# Replacements in a minibinder against an NADH:ubiquinone oxidoreductase subunit

The target is an NADH:ubiquinone oxidoreductase 30kDa subunit domain-containing protein from Eubacteriales.

Target sequence: MEPINEIIPIEMDQFLSTVIQFKMDKMRLVQICASRLPAQYELSYCFARELDMWTLRLVVDEDTPVPSITQMYPCAFLQENETAELFGVKIQNIEHDYNSRLYRIDRETPFKEKG

Starting minibinder: GLSKEERKAREIFRELKEKYPEGEEAKQALRAGNNEVFKALMEISKVIVSKLYPGLDVDDPKNASIVAGALLKVLDLWDEADDPLEILEKIKNQ

Predicted complex (target, then binder):
């Protein structure tokens, strides 16, 4: 049986729900790629499980911010920063600390002072 | 005294637990593309995020990734909680 290798075009309003589904299915993030188009970016998020691969393809206008997936895939931090730096795409809410968790609320959070 | 939003989240969570007693059942509903389950989980997650980050506008699309992350935590803690505020406390203690 041949391995799956599928490109899935998606819209912004389906992006996070699909990444959530991939995370629930224990897929690993392989790569984030970008291509510059006239006044747009084509972003490709490649995921895999065993030998199967799925690539989420998102096309956004140049000034459209894209939500970060580091809350679901912390390993994306480096690739999202590289994509933003190389292409200028605005990726929002990138987790800046590899050890940070989305829900990292401890009794001593950075913006809550203790007396 | 629970806020109106907290009572709503509690009711949504109770209804979901009746339909999906185990977390794997709720996950399977999302895998099947059940948009009503996804929307219900996002509403619960917004309440949790609003308590974790009081100044954050949970309805602003730029913060949707933070809310989506909370949704995953709700699923991870599904079997350990009967109330979304209990999930909030478990998150705070991690």
């Amino acid at each position: 049986m041949e391995p799956i290798n599928e490109i899935i075009p998606i819209e912004m309003d389906q992006f996070l729900s699909t990444v959530i589904q991939f995370k629930m299915d224990k897929m690993r993030l392989v790569q984030i790629c970008a291509s510059r188009l006239p006044a747009q970016y084509e972003l490709s998020y490649c995921f895999a499980r065993e030998l199967d691969m799925w690539t989420l393809r998102l096309v956004v206008d140049e000034d459209t911010p894209v939500p970060s997936i580091t809350q679901m895939y912390p390993c994306a931090f480096l690739q999202e920063n590289e994509t933003a730096e190389l292409f200028g795409v605005k990726i929002q809410n990138i987790e800046h600390d590899y050890n940070s968790r989305l829900y990292r609320i401890d009794r001593e959070t950075p913006f809550k002072e203790k007396g | 005294g629970l806020s109106k939003e907290e009572r709503k989240a509690r009711e949504i969570f109770r209804e979901l637990k009746e339909k999906y007693p185990e977390g794997e059942e709720a996950k399977q509903a999302l895998r099947a593309g059940n948009n009503e389950v996804f929307k219900a989980l996002m509403e619960i997650s917004k309440v949790i995020v609003s308590k974790l980050y009081p100044g954050l506008d949970v309805d602003d699309p730029k913060n949707a990734s933070i809310v989506a992350g909370a949704l995953l935590k709700v699923l991870d803690l599904w079997d350990e909680a009967d109330d979304p505020l209990e999930i909030l406390e478990k998150i705070k203690n991690q």

Every structure and outcome here is a computed prediction, with no laboratory measurement behind it.

## Binder helix 3, the following loop and helix 4

Q: Is the L52V design predicted to bind the target more strongly than the start?

A: No, it appears comparable. Binder L52, in helix 3, only grazes target I105, so a shorter side chain probably has little to lose. The valine design has no reliable pose to confirm this, and the start remains the running best.

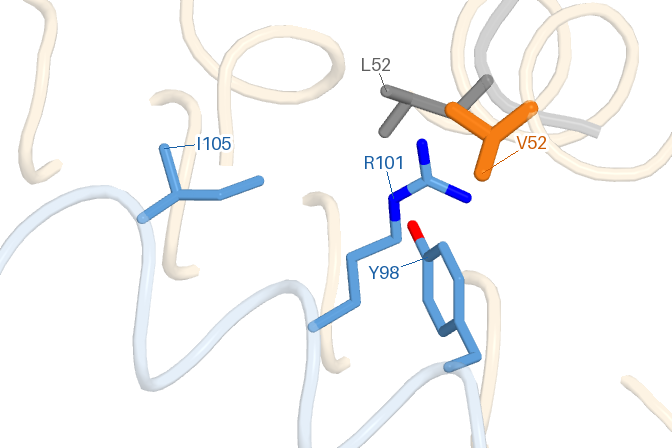
L52V near target Y98, R101 and I105, with the old side chain gray, the new one orange and target residues blue. The close-ups each come from a single predicted structure, whose polar contacts are dashed; the text goes by what most predictions agree on, which may be fewer bonds.

Q: Does K62L represent an improvement in predicted binding?

A: No, it is neither better nor worse. The binder's loop lysine just brushes target Q92. In a shifted pose, leucine lies against target P65 and Q92, and its backbone hydrogen-bonds to target N93. The extra contacts bring no evident gain, and K62 stays.

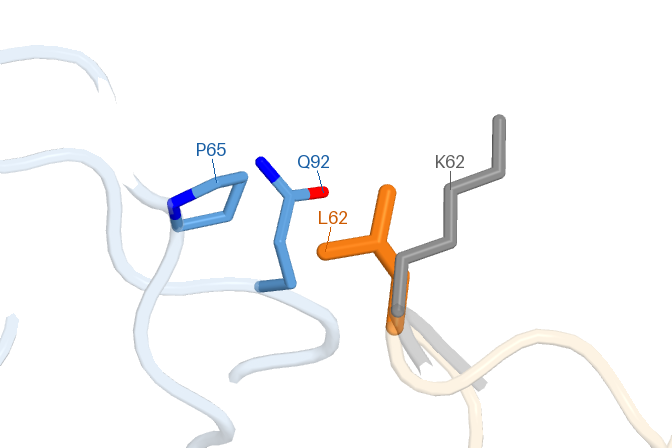
K62L beside target P65 and Q92.

Q: If the running best acquires L71Y, which way would predicted binding move?

A: Downward, most likely. Binder L71, in helix 4, rests against target I20, a natural pairing of aliphatic side chains. Tyrosine may be too bulky or polar here, though the design yields no dependable pose to check.

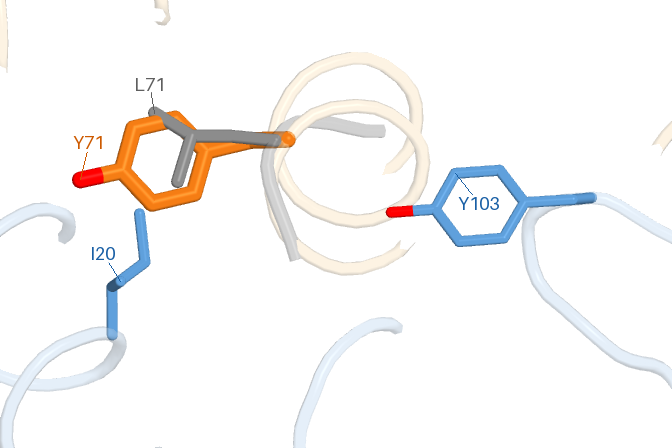
L71Y laid onto the earlier design's pose, with target I20 and Y103.

Q: Is the modelled interaction likely to be reinforced by Y53R+I66V?

A: Yes, likely reinforced. Binder Y53, in the loop, hydrogen-bonds to the backbone of target L102, whereas the positively charged arginine forms a salt bridge with target E95. In helix 4, I66 only skims target Q71 and L102, while valine sits against target N93. The pose shifts, and binder N63 gains a hydrogen bond to that same N93. Neither replacement can be credited alone, and both enter the running best.

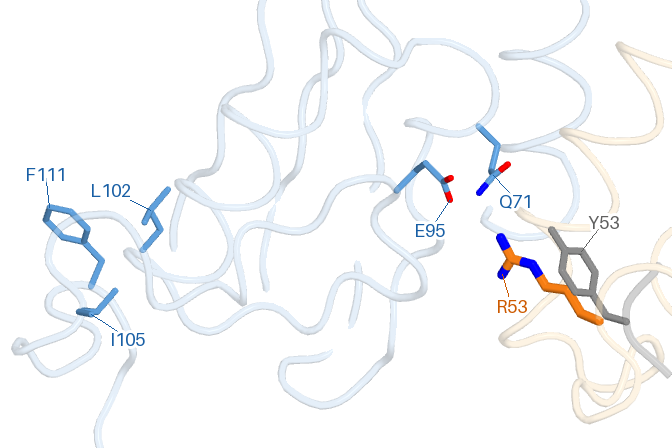
Y53R with target Q71, E95, L102, I105 and F111.

Q: Does K62Y+V66Y leave the binder's predicted affinity intact?

A: No, it drops sharply. In the running best, both binder positions meet target N93, K62 through a backbone hydrogen bond and V66 through packing. Two large rings might crowd this patch, but no trustworthy pose emerges and their effects cannot be separated.

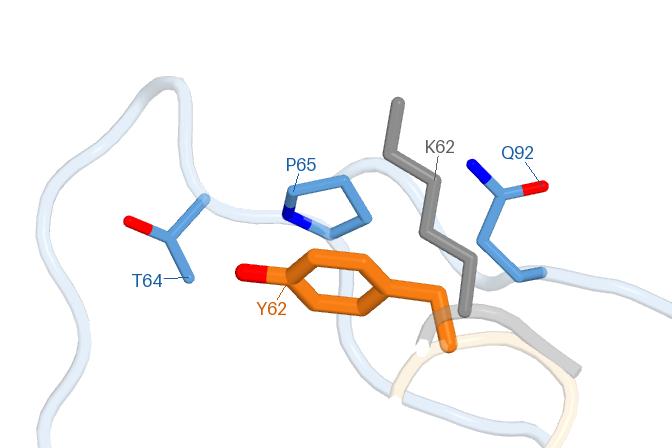
K62Y near target T64, P65 and Q92.

## Around target L16, S17 and I20

Q: Does F38W compromise predicted binding relative to the running best?

A: No, it is an improvement. Binder F38, in helix 3, lies on target S17. Tryptophan keeps that contact and also reaches target I20, so its broader ring plausibly buries more nonpolar surface. W38 is carried forward.

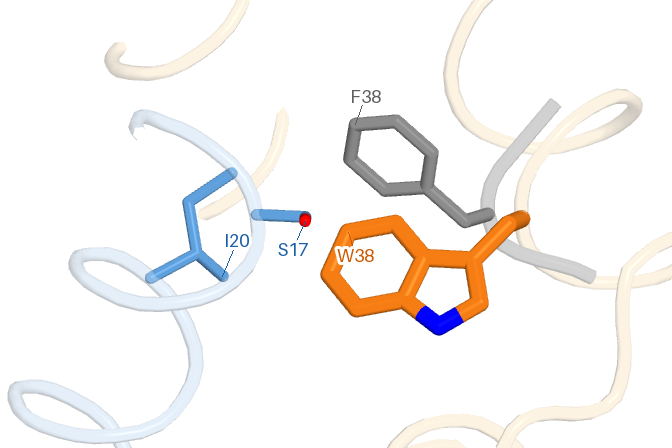
F38W against target S17 and I20.

Q: Is the W38K+K62Y design predicted to bind more strongly?

A: No, it appears to bind more weakly. Lysine at binder position 38 loses target I20 and scarcely reaches S17. Tyrosine at 62 trades packing on target Q92 for P65, keeping the backbone bond to N93. Meanwhile, binder R31 gains packing on target M24 and binder L75 loses it. Removing the tryptophan ring is a plausible cause, but the tyrosine may contribute.

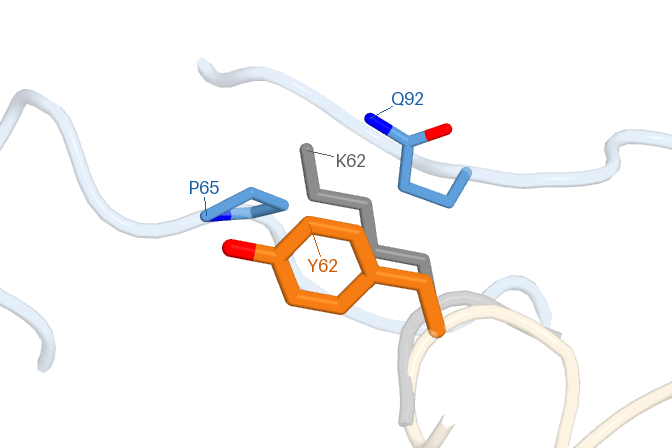
K62Y beside target P65 and Q92.

Q: Does L71F represent an improvement in modelled binding?

A: No, a regression. Phenylalanine meets target I20 just as leucine does, but binder K62 loses its packing on target Q92, and binder N63 its hydrogen bond to target N93. Since this ring has no hydroxyl, the trouble shared with tyrosine seems to be size or shape, which may disturb how the binder sits.

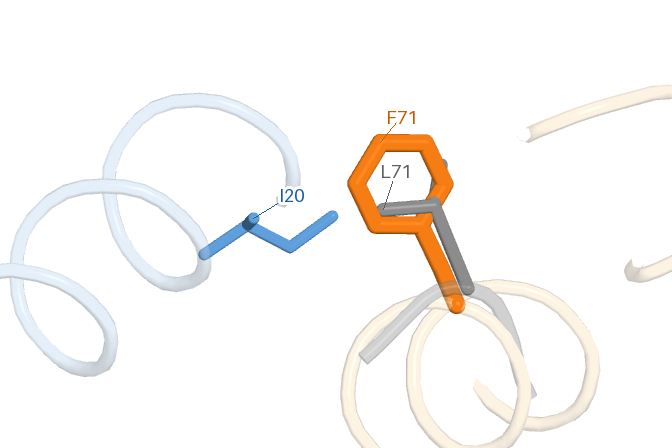
L71F next to target I20.

Q: Were the running best to acquire A64R+L72T, where would predicted binding go?

A: Steeply downward, most likely. Both positions are in binder helix 4, where A64 lightly touches target L16 and L72 nestles among target I20, K23 and M72. Threonine is shorter and more polar than leucine, and arginine adds bulk and charge near a hydrophobic residue. Either could be responsible, and there is no reliable pose to consult.

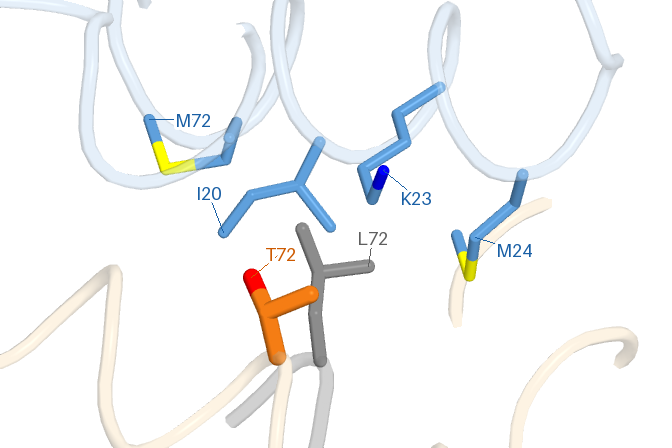
L72T with target I20, K23, M24 and M72.

Q: Is S65G likely to reinforce the modelled interaction?

A: No, it likely undermines it. Binder S65, in helix 4, sits against target L16, while glycine makes only glancing contact with target L16, P67, S68 and Q71. Glycine gives up the side chain and also tends to loosen helices, either of which could explain the decline.

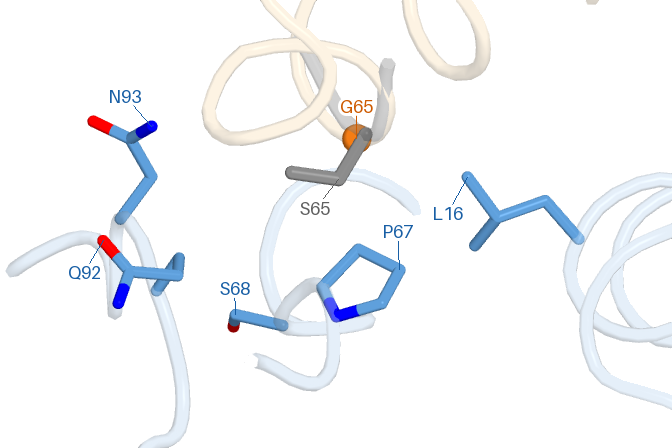
S65G among target L16, P67, S68, Q92 and N93.

## Around target M24, D25 and E95

Q: Does L30I+L72R leave predicted affinity intact?

A: No, it falls a long way. Binder L30, in helix 2, lies on target M24, and L72 contacts target I20, K23 and M72. Arginine would bring a positive charge into largely nonpolar surroundings, close to a lysine, although the pose is too uncertain to show this. Both designs that replace L72 fare badly, suggesting that leucine matters, but each carries a second replacement.

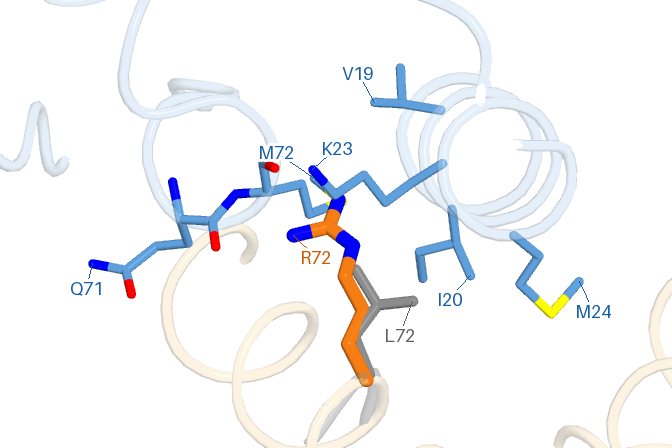
L72R laid onto the earlier design's pose, with target V19, I20, K23, M24, Q71 and M72.

Q: Does R53L compromise predicted binding?

A: Yes, it does. Leucine cannot form the arginine's salt bridge with target E95, and only grazes target L102. The pose shifts, taking binder A68 off target I20 and M72, and binder L75 off target M24. This single replacement suggests that the loop's charge pair helps hold helix 4 in place.

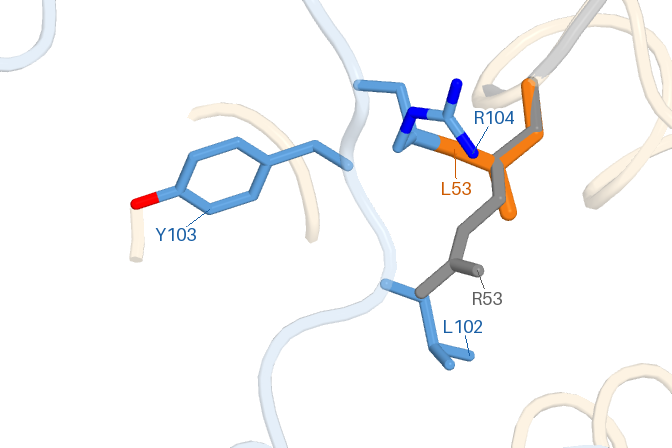
R53L near target L102, Y103 and R104, with the old binder laid onto the new pose.

Q: Is L71Y, now made in the running best with R53, V66 and W38, predicted to bind more strongly?

A: No, it appears to bind far more weakly. Binder L71 still rests on target I20 in the running best, and the tyrosine design again has no credible pose. The replacements adopted since the start evidently do not make a ring welcome here.

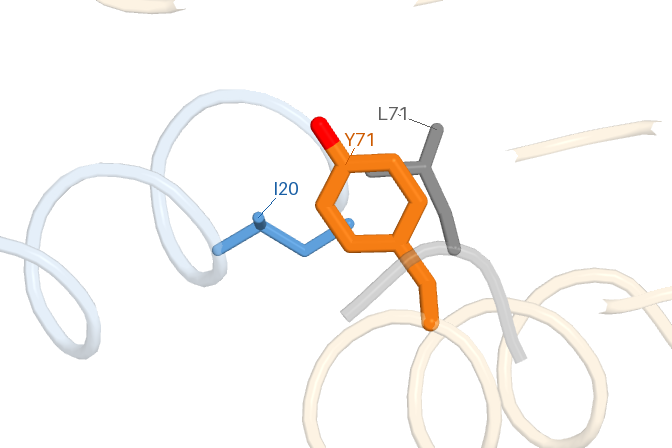
L71Y beside target I20.

Q: Does R31M represent an improvement in predicted binding?

A: No, a large regression. Binder R31, in helix 2, forms a salt bridge with target D25. Methionine lies against target M24 and D25 but cannot pair with the negative charge, and binder A68 loses contact with target M72. Packing seems a poor substitute for this salt bridge.

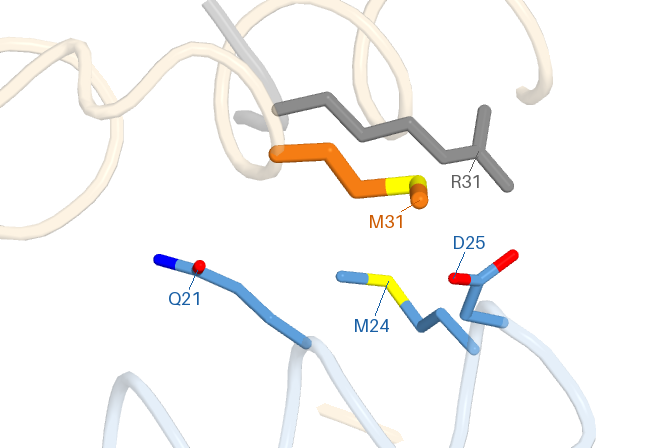
R31M with target Q21, M24 and D25.

## Binder helices 2 and 4

Q: If the running best takes on A68M, which way would predicted binding move?

A: Far downward, most likely. Binder A68, in helix 4, fits against target I20 and M72. Methionine keeps I20 but exchanges M72 for target L16. Although it is hydrophobic like its neighbours, it is probably too long for a place where the two proteins approach closely.

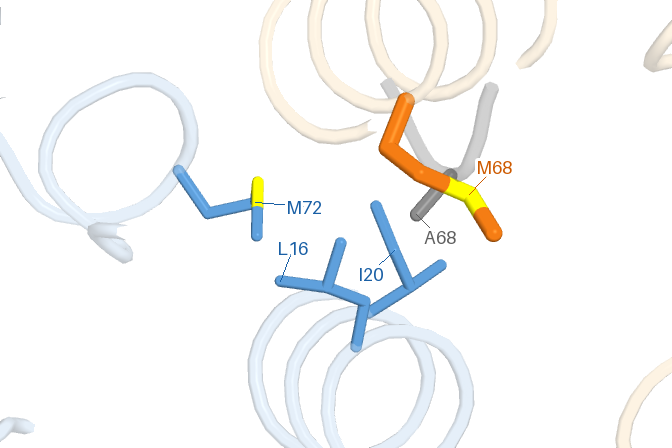
A68M among target L16, I20 and M72.

Q: Is the modelled interaction likely to be reinforced by R31H+L71A?

A: No, it is likely undermined severely. Histidine, shorter than arginine and usually neutral, lies on target Q21 and makes no salt bridge with target D25. Alanine hardly reaches target I20. As the pose shifts, binder W38 gains target L16, but binder L30, K62 and S65 lose their packing on target M24, Q92 and L16, respectively. The missing bridge echoes R31M, though the alanine's share is unknown.

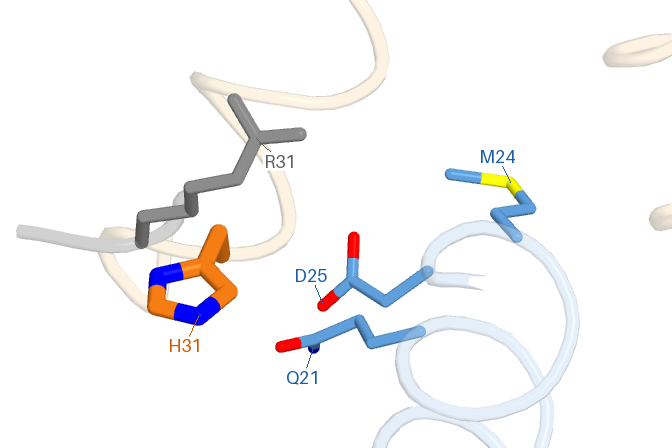
R31H near target Q21, M24 and D25.

Q: Does A68W leave predicted affinity intact?

A: No, it drops steeply. The binder's small contact with target I20 and M72 must now accommodate the largest side chain, and no convincing pose results. Together with A68M, this points to a lack of room.

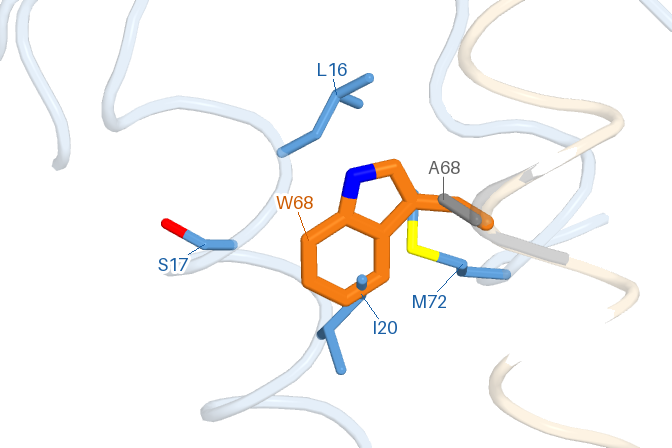
A68W laid onto the earlier design's pose, with target L16, S17, I20 and M72.

Q: Does L30M compromise predicted binding relative to the running best?

A: No, it improves it. Leucine and methionine both lie against target M24, while binder S65 gains a hydrogen bond to target Q71. The flexible, unbranched methionine may let the binder settle better, but the contacts at position 30 do not themselves explain the gain. M30 is kept.

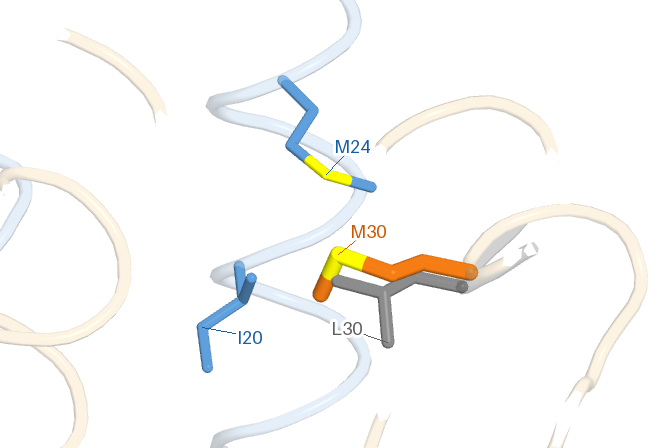
L30M with target I20 and M24.

## What the target wants from a binder

The best design overall carries L30M+F38W+Y53R+I66V. It is predicted to bind far better than the start, and its interface is modelled with confidence.

Final sequence: GLSKEERKAREIFRELKEKYPEGEEAKQAMRAGNNEVWKALMEISKVIVSKLRPGLDVDDPKNASVVAGALLKVLDLWDEADDPLEILEKIKNQ

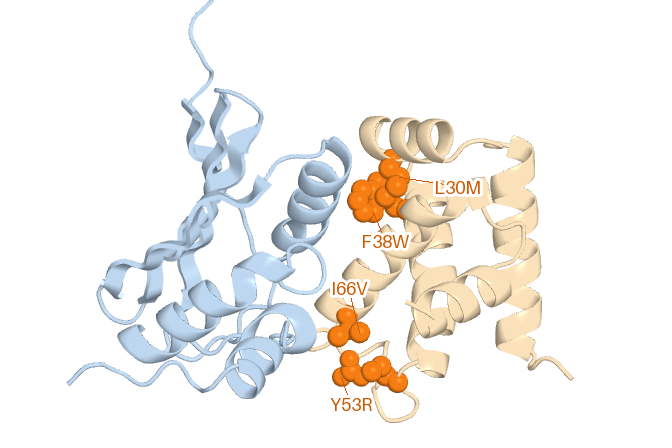
The whole final complex, with the target pale blue, the binder pale orange and side chains that differ from the start as orange spheres.

The predictions favor close nonpolar packing around target I20, M24 and M72. A broad ring suits binder position 38, where tryptophan covers target S17, I20 and Q21. Position 68 calls for something as small as alanine, and leucine is the favored choice at 71 and, on less direct evidence, at 72. Binder K27, M30 and L75 gather around target M24.

They also favor two salt bridges, from binder R31 to target D25 and from binder R53 to target E95. Binder S65 meets target L16 and hydrogen-bonds to Q71, while the backbone of binder K62, along with N63 and V66, engages target N93. Position 62 also accepts leucine, as tested in the starting design.

The replacements to avoid, by these predictions, are bulky side chains at binder position 68, aromatic rings at 71, glycine at 65 and uncharged substitutes for either bridging arginine. Polar or charged residues at 38 and 72, and tyrosine at 62 or 66, also look unfavorable, though they appear only in paired replacements.